# Fitting a minibinder to a tyrosine recombinase domain

The target, a Tyr recombinase domain-containing protein, offers a surface where hydrophobic side chains lie among arginines and histidines. A binder must cover the greasy patches without paying too much to strip water from their polar neighbours.

Target sequence: MWNGSRNPKKLPVEVTEKEFTNLLDYARQDHKFGMALAWCSGMRISEVINTTPKDFDWENNSIRINQGKGKKDRIVPIPKGFTKTNVEKLLPFKFNNRSLQKVFQRCCEQSGLKELKPSVHFHSLRHGFATHCLRKGINLRSIQQMLGHTELGTTSIYLQLVPEESLNEYMEKF

Starting binder, 81 residues: MSEHQELARQVILLAIDLAAGRVEATPEALAEYDRLSERFWTAALAEIDPDSEEGRQVQTLVEIADLVVEAARLRRERAGQ

The predicted pose of the binder on its target:
Amino acid sequence: MWNGSRNPKKLPVEVTEKEFTNLLDYARQDHKFGMALAWCSGMRISEVINTTPKDFDWENNSIRINQGKGKKDRIVPIPKGFTKTNVEKLLPFKFNNRSLQKVFQRCCEQSGLKELKPSVHFHSLRHGFATHCLRKGINLRSIQQMLGHTELGTTSIYLQLVPEESLNEYMEKF
Amino acid sequence: MSEHQELARQVILLAIDLAAGRVEATPEALAEYDRLSERFWTAALAEIDPDSEEGRQVQTLVEIADLVVEAARLRRERAGQ
């Protein structure tokens, strides 16, 4: 039920493993695969939409994500339940960014997650991937690499705001 | 510096202090981080279209800072609380 207040501005929240698993009960199979690429592989929604069967390396159990002109591809894990057969049947996806976001929001409503976490958004799946990996003991550098954070340009405008010694410490730890 | 830029600076510095252990990652400190991050997000999106490149950079900053802070929380928890 809408609570009568103005919509809050979007805030990043995480979707936990339990919450993600519950969301899947409300999605048809192709949407499950789309959401799994975000939660289990750390993909941005635009990367999910553009994924094709040729991006899968079944021998190495990985997905190659093209990061754009002049940038190196990054490698992410294949979610459980993906097989060569079902990926070739379902991909390329026939839905777009807008429709996948709408499906995600509907699933959040149906599962009760939207009431619990009103600011939840599709990118919350990717945040859930990151925190889940941390909790499983994957080192921070590996997580940042899978998320595509290794490019200084995506964070450089804000890093210029901190003192040089703080920036050096940031660079050392991350 | 704009309000959201100053808040971004504060978010980054607090995240680093938590990660370095200069600020202990107690529940109270983590709650203060969450409030600061929320203020940053709110201030930024009052001025920036969330679907723009600038909006993407705001989201990326919060992703990185939240990850750094969660790592600090886990280290404290595992250090034998």
């Amino acid at each position: 039920m809408w609570n009568g207040s103005r919509n809050p501005k979007k805030l990043p929240v995480e979707v936990t493993e339990k919450e993600f698993t519950n969301l899947l009960d409300y999605a048809r199979q192709d949407h499950k695969f789309g959401m799994a690429l975000a939660w289990c592989s750390g993909m941005r929604i635009s990367e999910v939409i553009n994924t094709t069967p040729k991006d899968f390396d079944w021998e190495n159990n990985s997905i190659r994500i093209n990061q754009g002109k002049g940038k190196k591809d990054r490698i992410v894990p294949i979610p459980k339940g993906f097989t060569k057969t079902n990926v070739e049947k379902l991909l390329p996806f026939k839905f777009n960014n807008r429709s996948l976001q709408k499906v995600f929001q509907r699933c959040c409503e149906q599962s009760g997650l939207k009431e619990l976490k009103p600011s939840v958004h599709f990118h919350s799946l990717r945040h859930g991937f990151a925190t889940h990996c941390l909790r499983k003991g994957i080192n921070l550098r590996s997580i940042q690499q899978m998320l595509g954070h290794t490019e200084l340009g995506t964070t450089s405008i804000y890093l210029q705001l901190v003192p040089e010694e703080s920036l050096n410490e940031y660079m050392e730890k991350f | 510096m704009s309000e959201h830029q100053e808040l971004a600076r504060q978010v980054i510095l607090l995240a680093i202090d938590l990660a370095a252990g200069r600020v202990e990652a107690t529940p109270e400190a983590l709650a203060e981080y969450d409030r600061l991050s929320e203020r940053f997000w709110t201030a930024a999106l009052a001025e920036i279209d969330p679907d723009s490149e600038e909006g993407r950079q705001v989201q990326t900053l919060v992703e990185i800072a939240d990850l750094v802070v969660e790592a600090a929380r886990l280290r404290r928890e595992r250090a034998g609380q």

All structures and binding effects described here are computed predictions, not measurements. Each trial mutates the working design, the best so far, and is compared with it.

## Trial 1: L74Y

What happens when Leu74, in binder helix 3, becomes tyrosine?

Result: The ranking barely moves, and leucine stays. Leucine rests against target Leu134 and Arg135, whereas tyrosine keeps only Arg135. The position appears to tolerate a larger, aromatic side chain without profiting from it.

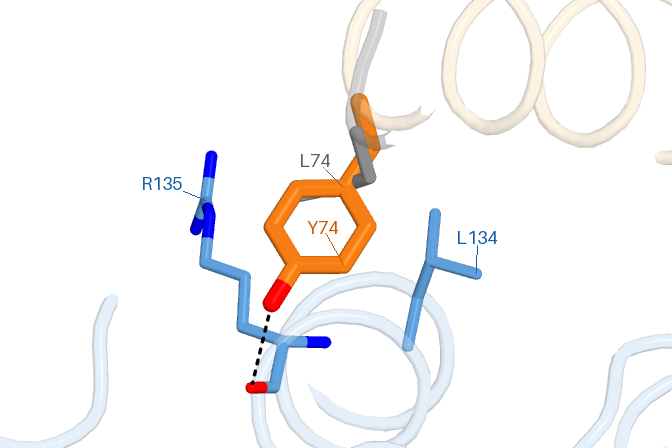
L74Y beside target Leu134 and Arg135, with the old side chain gray, the new one orange and target residues blue. In every panel, a dashed line is a polar contact in that particular model; the text counts only contacts that most of the models share.

## Trial 2: E63S

How does a small serine compare with Glu63 in binder helix 3?

Result: Predicted affinity falls, so the mutation is dropped. Glutamate forms a salt bridge with target Arg126 and a hydrogen bond to His149. The mutant cannot be placed reliably, but serine is plausibly too short to replace those bonds or compensate by packing.

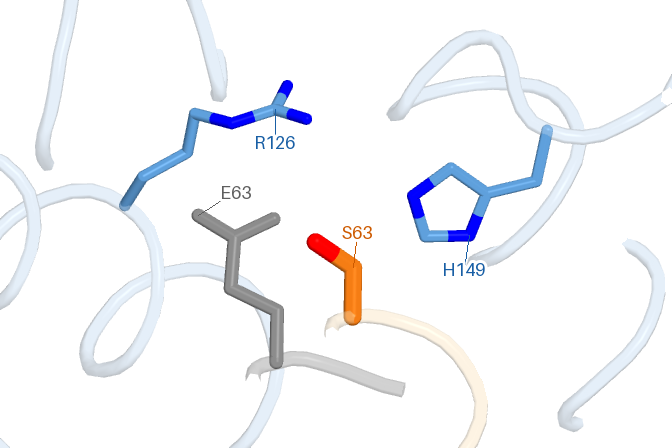
E63S with target Arg126 and His149.

## Trial 3: R78Q

What follows when Arg78, in binder helix 3, becomes neutral glutamine?

Result: Predicted affinity is little changed, and arginine remains. Its hydrogen bond to the backbone of target Arg135 disappears, and glutamine finds no lasting partner. That bond may be worth little, or new packing elsewhere, on target Pro8 and Pro12, may offset it.

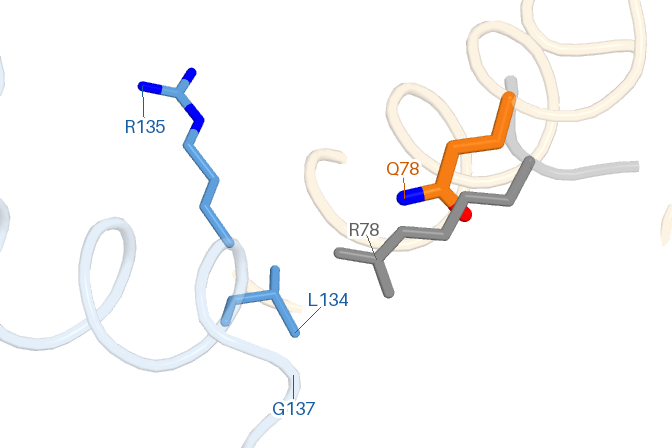
R78Q near target Leu134, Arg135 and Gly137.

## Trial 4: W41Y

Does it matter whether tryptophan or tyrosine occupies position 41 in binder helix 2?

Result: The two rank about equally, and tryptophan stays. Trp41 lies along target Lys9, Lys10 and Leu11. The smaller ring keeps the lysines but loses Leu11, suggesting that this contact contributes little.

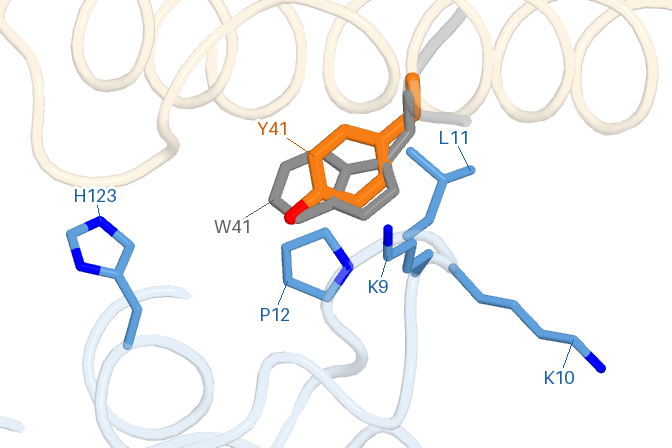
W41Y with target Lys9, Lys10 and Leu11.

## Trial 5: V68A and R78Y

What if binder helix 3 takes alanine at 68 and tyrosine at 78?

Result: The modelled interaction holds steady, and neither is adopted. Alanine gives up valine's contact with target Phe174, while tyrosine only grazes target Arg135, whose backbone the arginine bonded. Neither original contact seems essential.

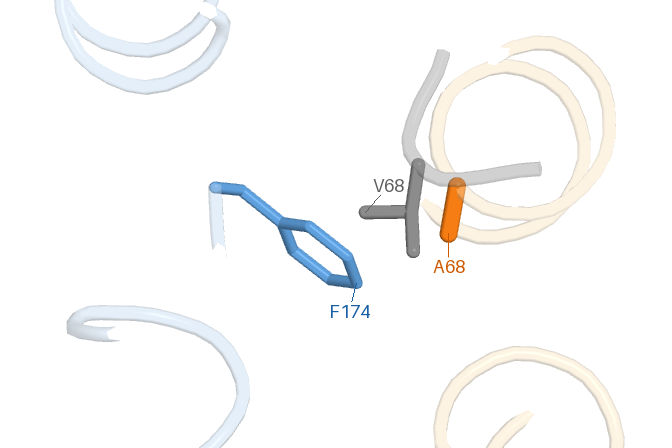
V68A beside target Phe174.

## Trial 6: A20E and D51N

How does the binder respond to gaining a negative charge in helix 1 and losing one in a loop?

Result: It ranks far lower, and both mutations are discarded. Binder Ala20 brushes target Glu169 and Lys173, while binder Asp51 has no consistent partner. Glu20 might repel target Glu169, but the mutant has no dependable binding pose, and neither mutation can be singled out.

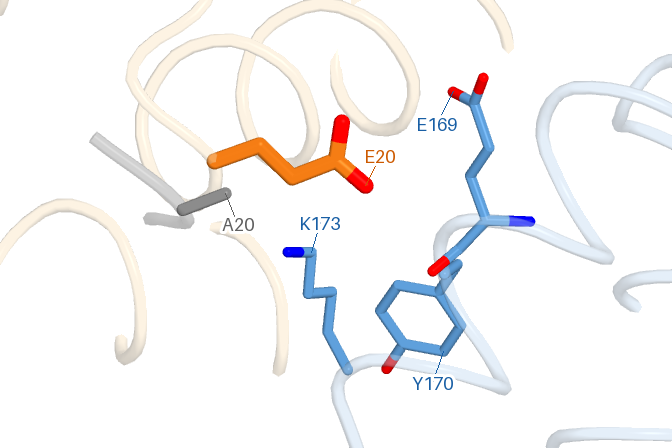
A20E near target Glu169, Tyr170 and Lys173.

## Trial 7: L74S

What does serine do in place of binder Leu74?

Result: The modelled interaction gets weaker, so leucine is retained. The mutant's placement is uncertain. Since tyrosine is tolerated here, a reasonable inference is that covering the target's Leu134 and Arg135 patch takes more nonpolar bulk than serine offers.

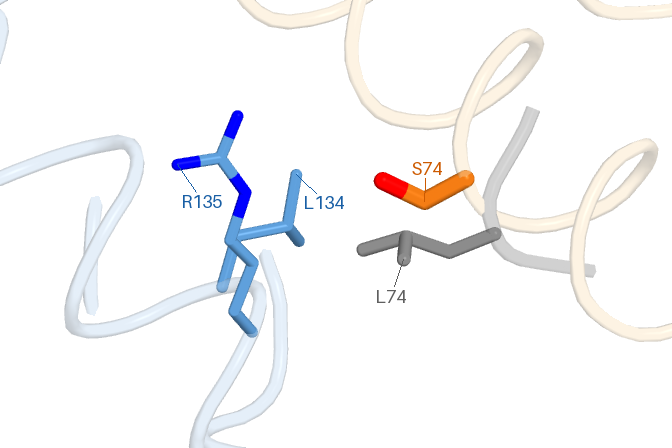
L74S with target Leu134 and Arg135.

## Trial 8: A8G and Q59F

What comes of pairing glycine in binder helix 1 with phenylalanine in helix 3?

Result: Predicted affinity rises sharply, and this becomes the working design. Gly8 loses alanine's contact with target Tyr158. Phe59 has no stable contact, where glutamine skimmed target His123.

The binder shifts, however, and its Trp41 leaves target Lys10 and Leu11 for Val13 and His123. That new seating may be the benefit, since contacts at the mutated positions do not explain it. Neither mutation can be credited alone.

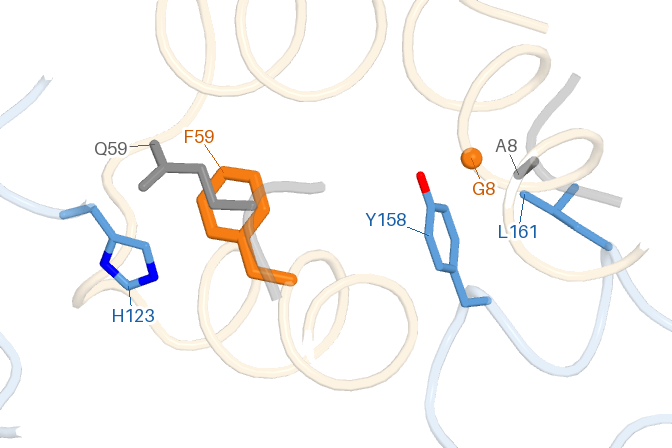
A8G and Q59F with target His123, Tyr158 and Leu161.

## Trial 9: E63H and D66N

What if two acids in binder helix 3 become histidine and asparagine?

Result: Predicted affinity falls steeply, and the pair is rejected. In the working design, Glu63 bonds with target His123, His149 and Arg126, and binder Asp66 lies against target His127. The mutant yields no trustworthy pose. Removing both charges may leave this polar patch poorly matched, though their separate effects are unknown.

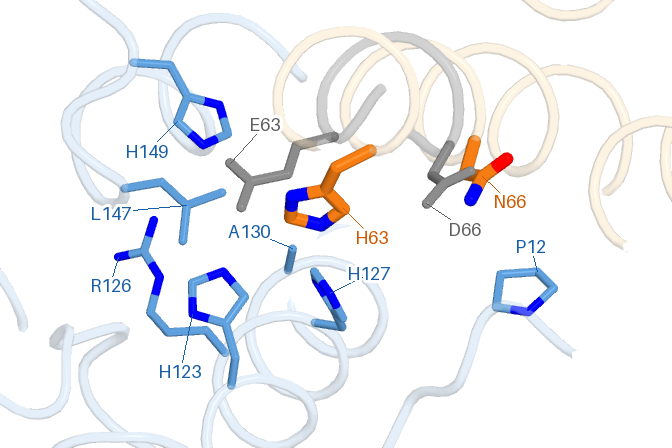
E63H and D66N among target His123, Arg126, His127 and His149.

## Trial 10: V58L

How does the longer leucine fare in place of Val58 in binder helix 3?

Result: It ranks about level, so the working design is unchanged. Both side chains meet target Tyr158, consistent with a conservative swap. Elsewhere, binder Ala71 gains packing on target Leu134, and a backbone hydrogen bond between binder Ile64 and target Tyr170 is lost.

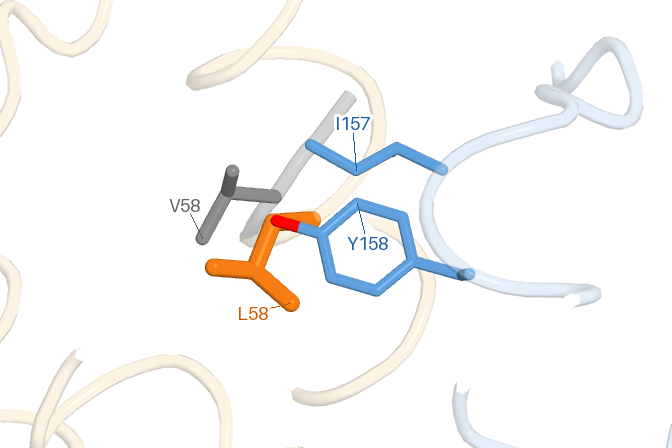
V58L beside target Ile157 and Tyr158.

## Trial 11: Q57N and I64L

What is the effect of shortening an amide and moving a side-chain branch in binder helix 3?

Result: Predicted affinity stays about the same, and neither mutation is kept. Position 57 trades a glancing contact with target Ile157 for equally faint ones with Thr155 and Ser156. Leu64 keeps target His149 and Tyr170, loses Met171 and adds Gln144 and Phe174. More contacts need not mean a better design.

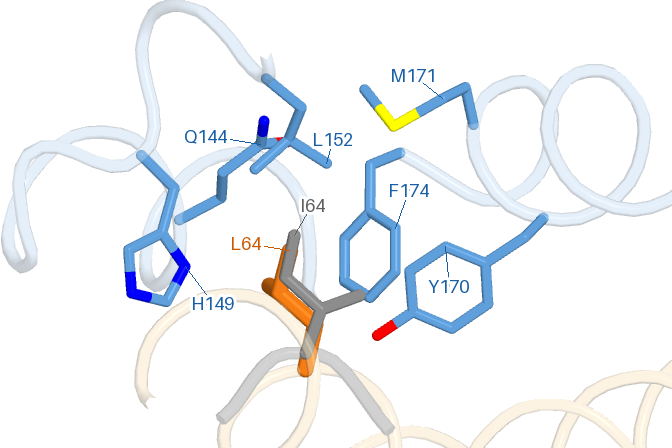
I64L with target Gln144, His149, Tyr170, Met171 and Phe174.

## Trial 12: L67W

What happens when Leu67, in binder helix 3, grows into tryptophan?

Result: The modelled interaction gets much weaker, and leucine stays. It nestles among target Ala130, Leu140 and Ile143. Tryptophan touches these too, and extends to Gln144, Leu147 and His149. The large ring probably overfills this hydrophobic hollow or crowds its polar rim.

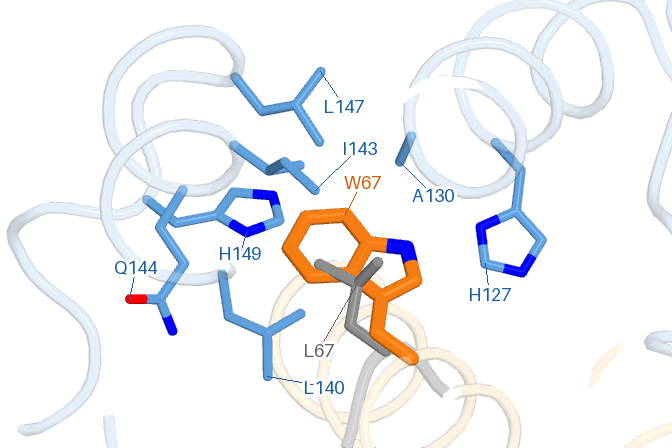
L67W among target Ala130, Leu140, Ile143, Gln144, Leu147 and His149.

## Trial 13: A71P

How does binder helix 3 respond to proline at position 71?

Result: The design ranks far lower and is set aside. Either residue only brushes target Leu134, so the cause probably lies in the backbone. Proline lacks the amide hydrogen that a helix needs, and distortion would fit the loss of binder Leu74's packing on target Leu134.

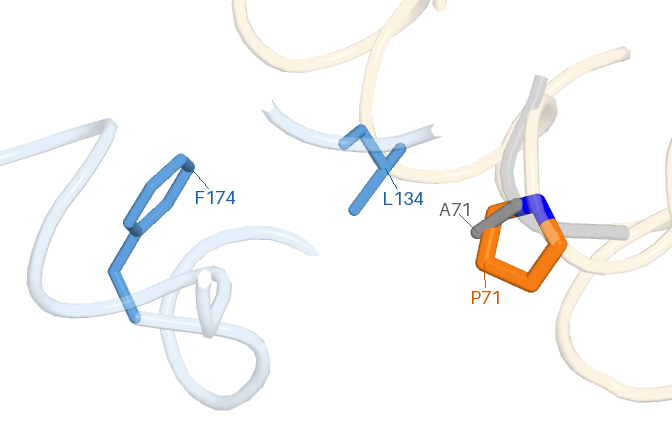
A71P near target Leu134 and Phe174.

## Trial 14: I16V

What does trimming a carbon from Ile16, in binder helix 1, do?

Result: Predicted affinity hardly moves, and isoleucine remains. Valine keeps target Tyr170 and exchanges Ser166 for Glu169, apparently an even trade.

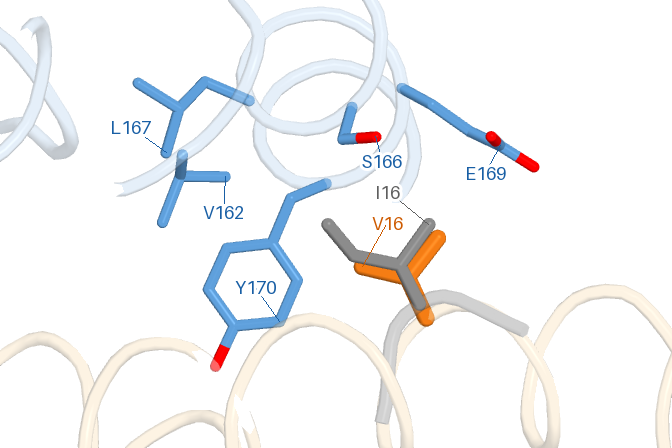
I16V with target Ser166, Glu169 and Tyr170.

## Trial 15: R22F

What if phenylalanine replaces Arg22 in a binder loop?

Result: Predicted affinity falls, so arginine is kept. Its salt bridge with target Glu169 vanishes, and the ring finds no steady partner. The binder also shifts, with helix 1 losing contacts to target Leu161 and Val162. The charge pair may help hold this arrangement.

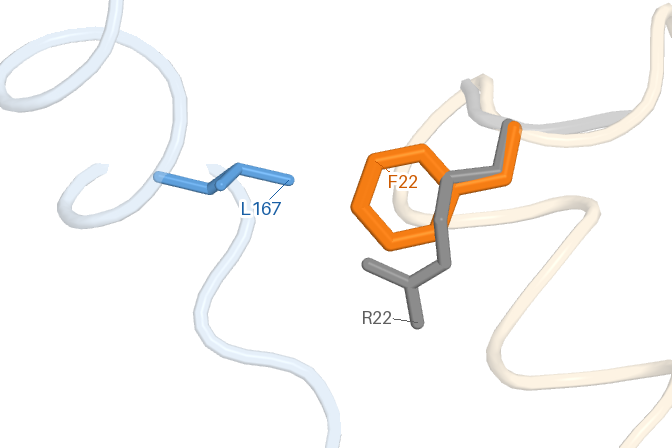
R22F near target Leu167, with the old binder laid onto the new pose.

## Trial 16: E63I

How does hydrophobic isoleucine compare with binder Glu63?

Result: The modelled interaction gets stronger, and E63I joins the working design. Glutamate's bonds to target His123, Arg126 and His149 give way to packing against His123 and His127. Binder Pro50 and Phe59 now meet target His121 and His123 respectively, and binder Thr60 hydrogen-bonds to target Arg44.

Histidine rings offer flat faces as well as polar edges. Isoleucine may make up for the lost bonds by covering those faces, which serine, tried in an earlier background, would be too small to do.

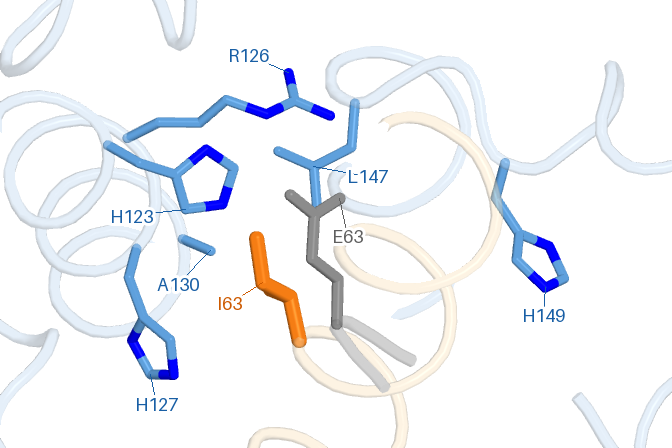
E63I among target His123, Arg126, His127 and His149.

## Trial 17: I16V

With Ile63 in place, what does valine do at binder position 16?

Result: The ranking is again about even, and Ile16 stays. Isoleucine lies against target Ser166 and Tyr170, while valine merely grazes Ser166. This packing seems to count for little.

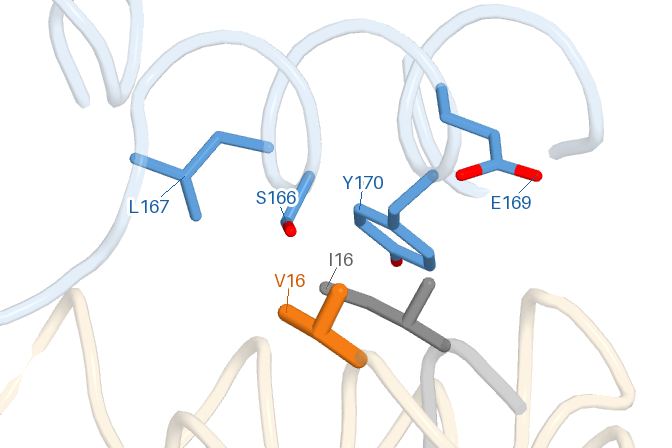
I16V beside target Ser166 and Tyr170.

## Trial 18: V58L

And what does leucine do at binder position 58 in this background?

Result: Predicted affinity rises, and V58L is carried forward. Valine touches target Ile157, but leucine has no persistent target contact. The binder repositions, moving its Leu61 from target Tyr158 to Ile157, so the benefit is presumably indirect. The same mutation is neutral before E63I, showing how an outcome can depend on the surrounding sequence.

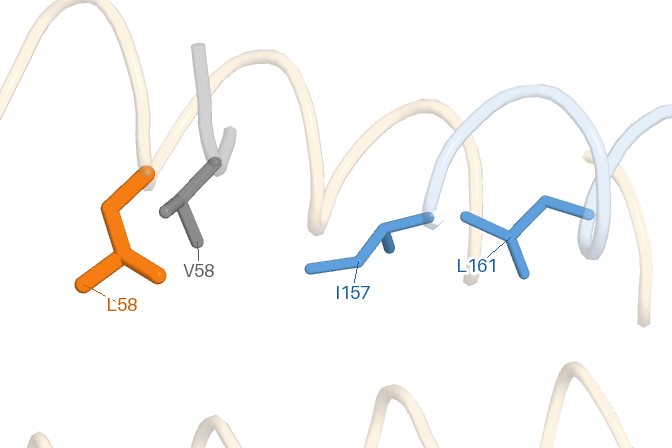
V58L near target Ile157 and Leu161.

## The resulting design

The best design carries A8G, V58L, Q59F and E63I. It ranks far higher than the start, and its interface is predicted with confidence.

Final sequence: MSEHQELGRQVILLAIDLAAGRVEATPEALAEYDRLSERFWTAALAEIDPDSEEGRQLFTLVIIADLVVEAARLRRERAGQ

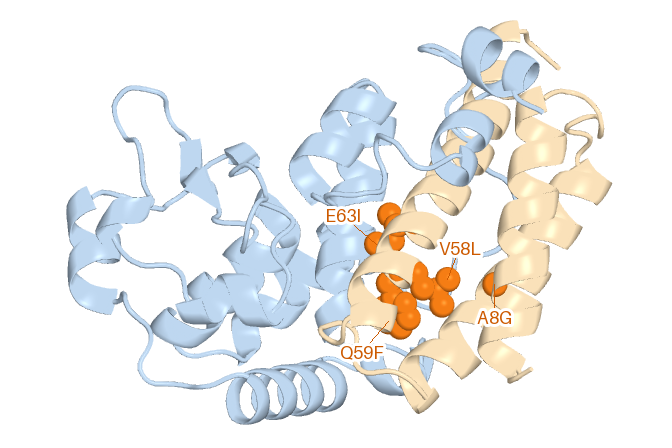
The whole final complex, with the target pale blue, the binder pale orange and side chains that differ from the start as orange spheres.

## What this target wants

The predictions favor an interface carried mainly by binder helix 3. Leucine suits position 67, against target Ala130, Thr131, Leu134, Leu140 and Ile143. Position 74 calls for a sizeable, largely nonpolar side chain near target Leu134. Target His123 and His127 are best covered by isoleucine at 63, joined by aromatic Trp41 from binder helix 2, while binder Phe59 also meets His123.

Polar contacts border this packing, though none is tested alone. Binder Thr60 hydrogen-bonds to target Arg44 and Arg126, binder Asp66 to target His127, and binder Glu70 forms a salt bridge with target Arg135. The predictions also favor the binder's Gly8 and Phe59 as a pair, and Leu58 once Ile63 is present, probably through how they seat the binder.

They disfavor serine at 63 or 74, tryptophan at 67, proline at 71 and phenylalanine at 22, as well as A20E with D51N and E63H with D66N. Overall, they favor an unbroken helix with hydrophobic side chains sized to each patch and polar partners for the neighbouring arginines.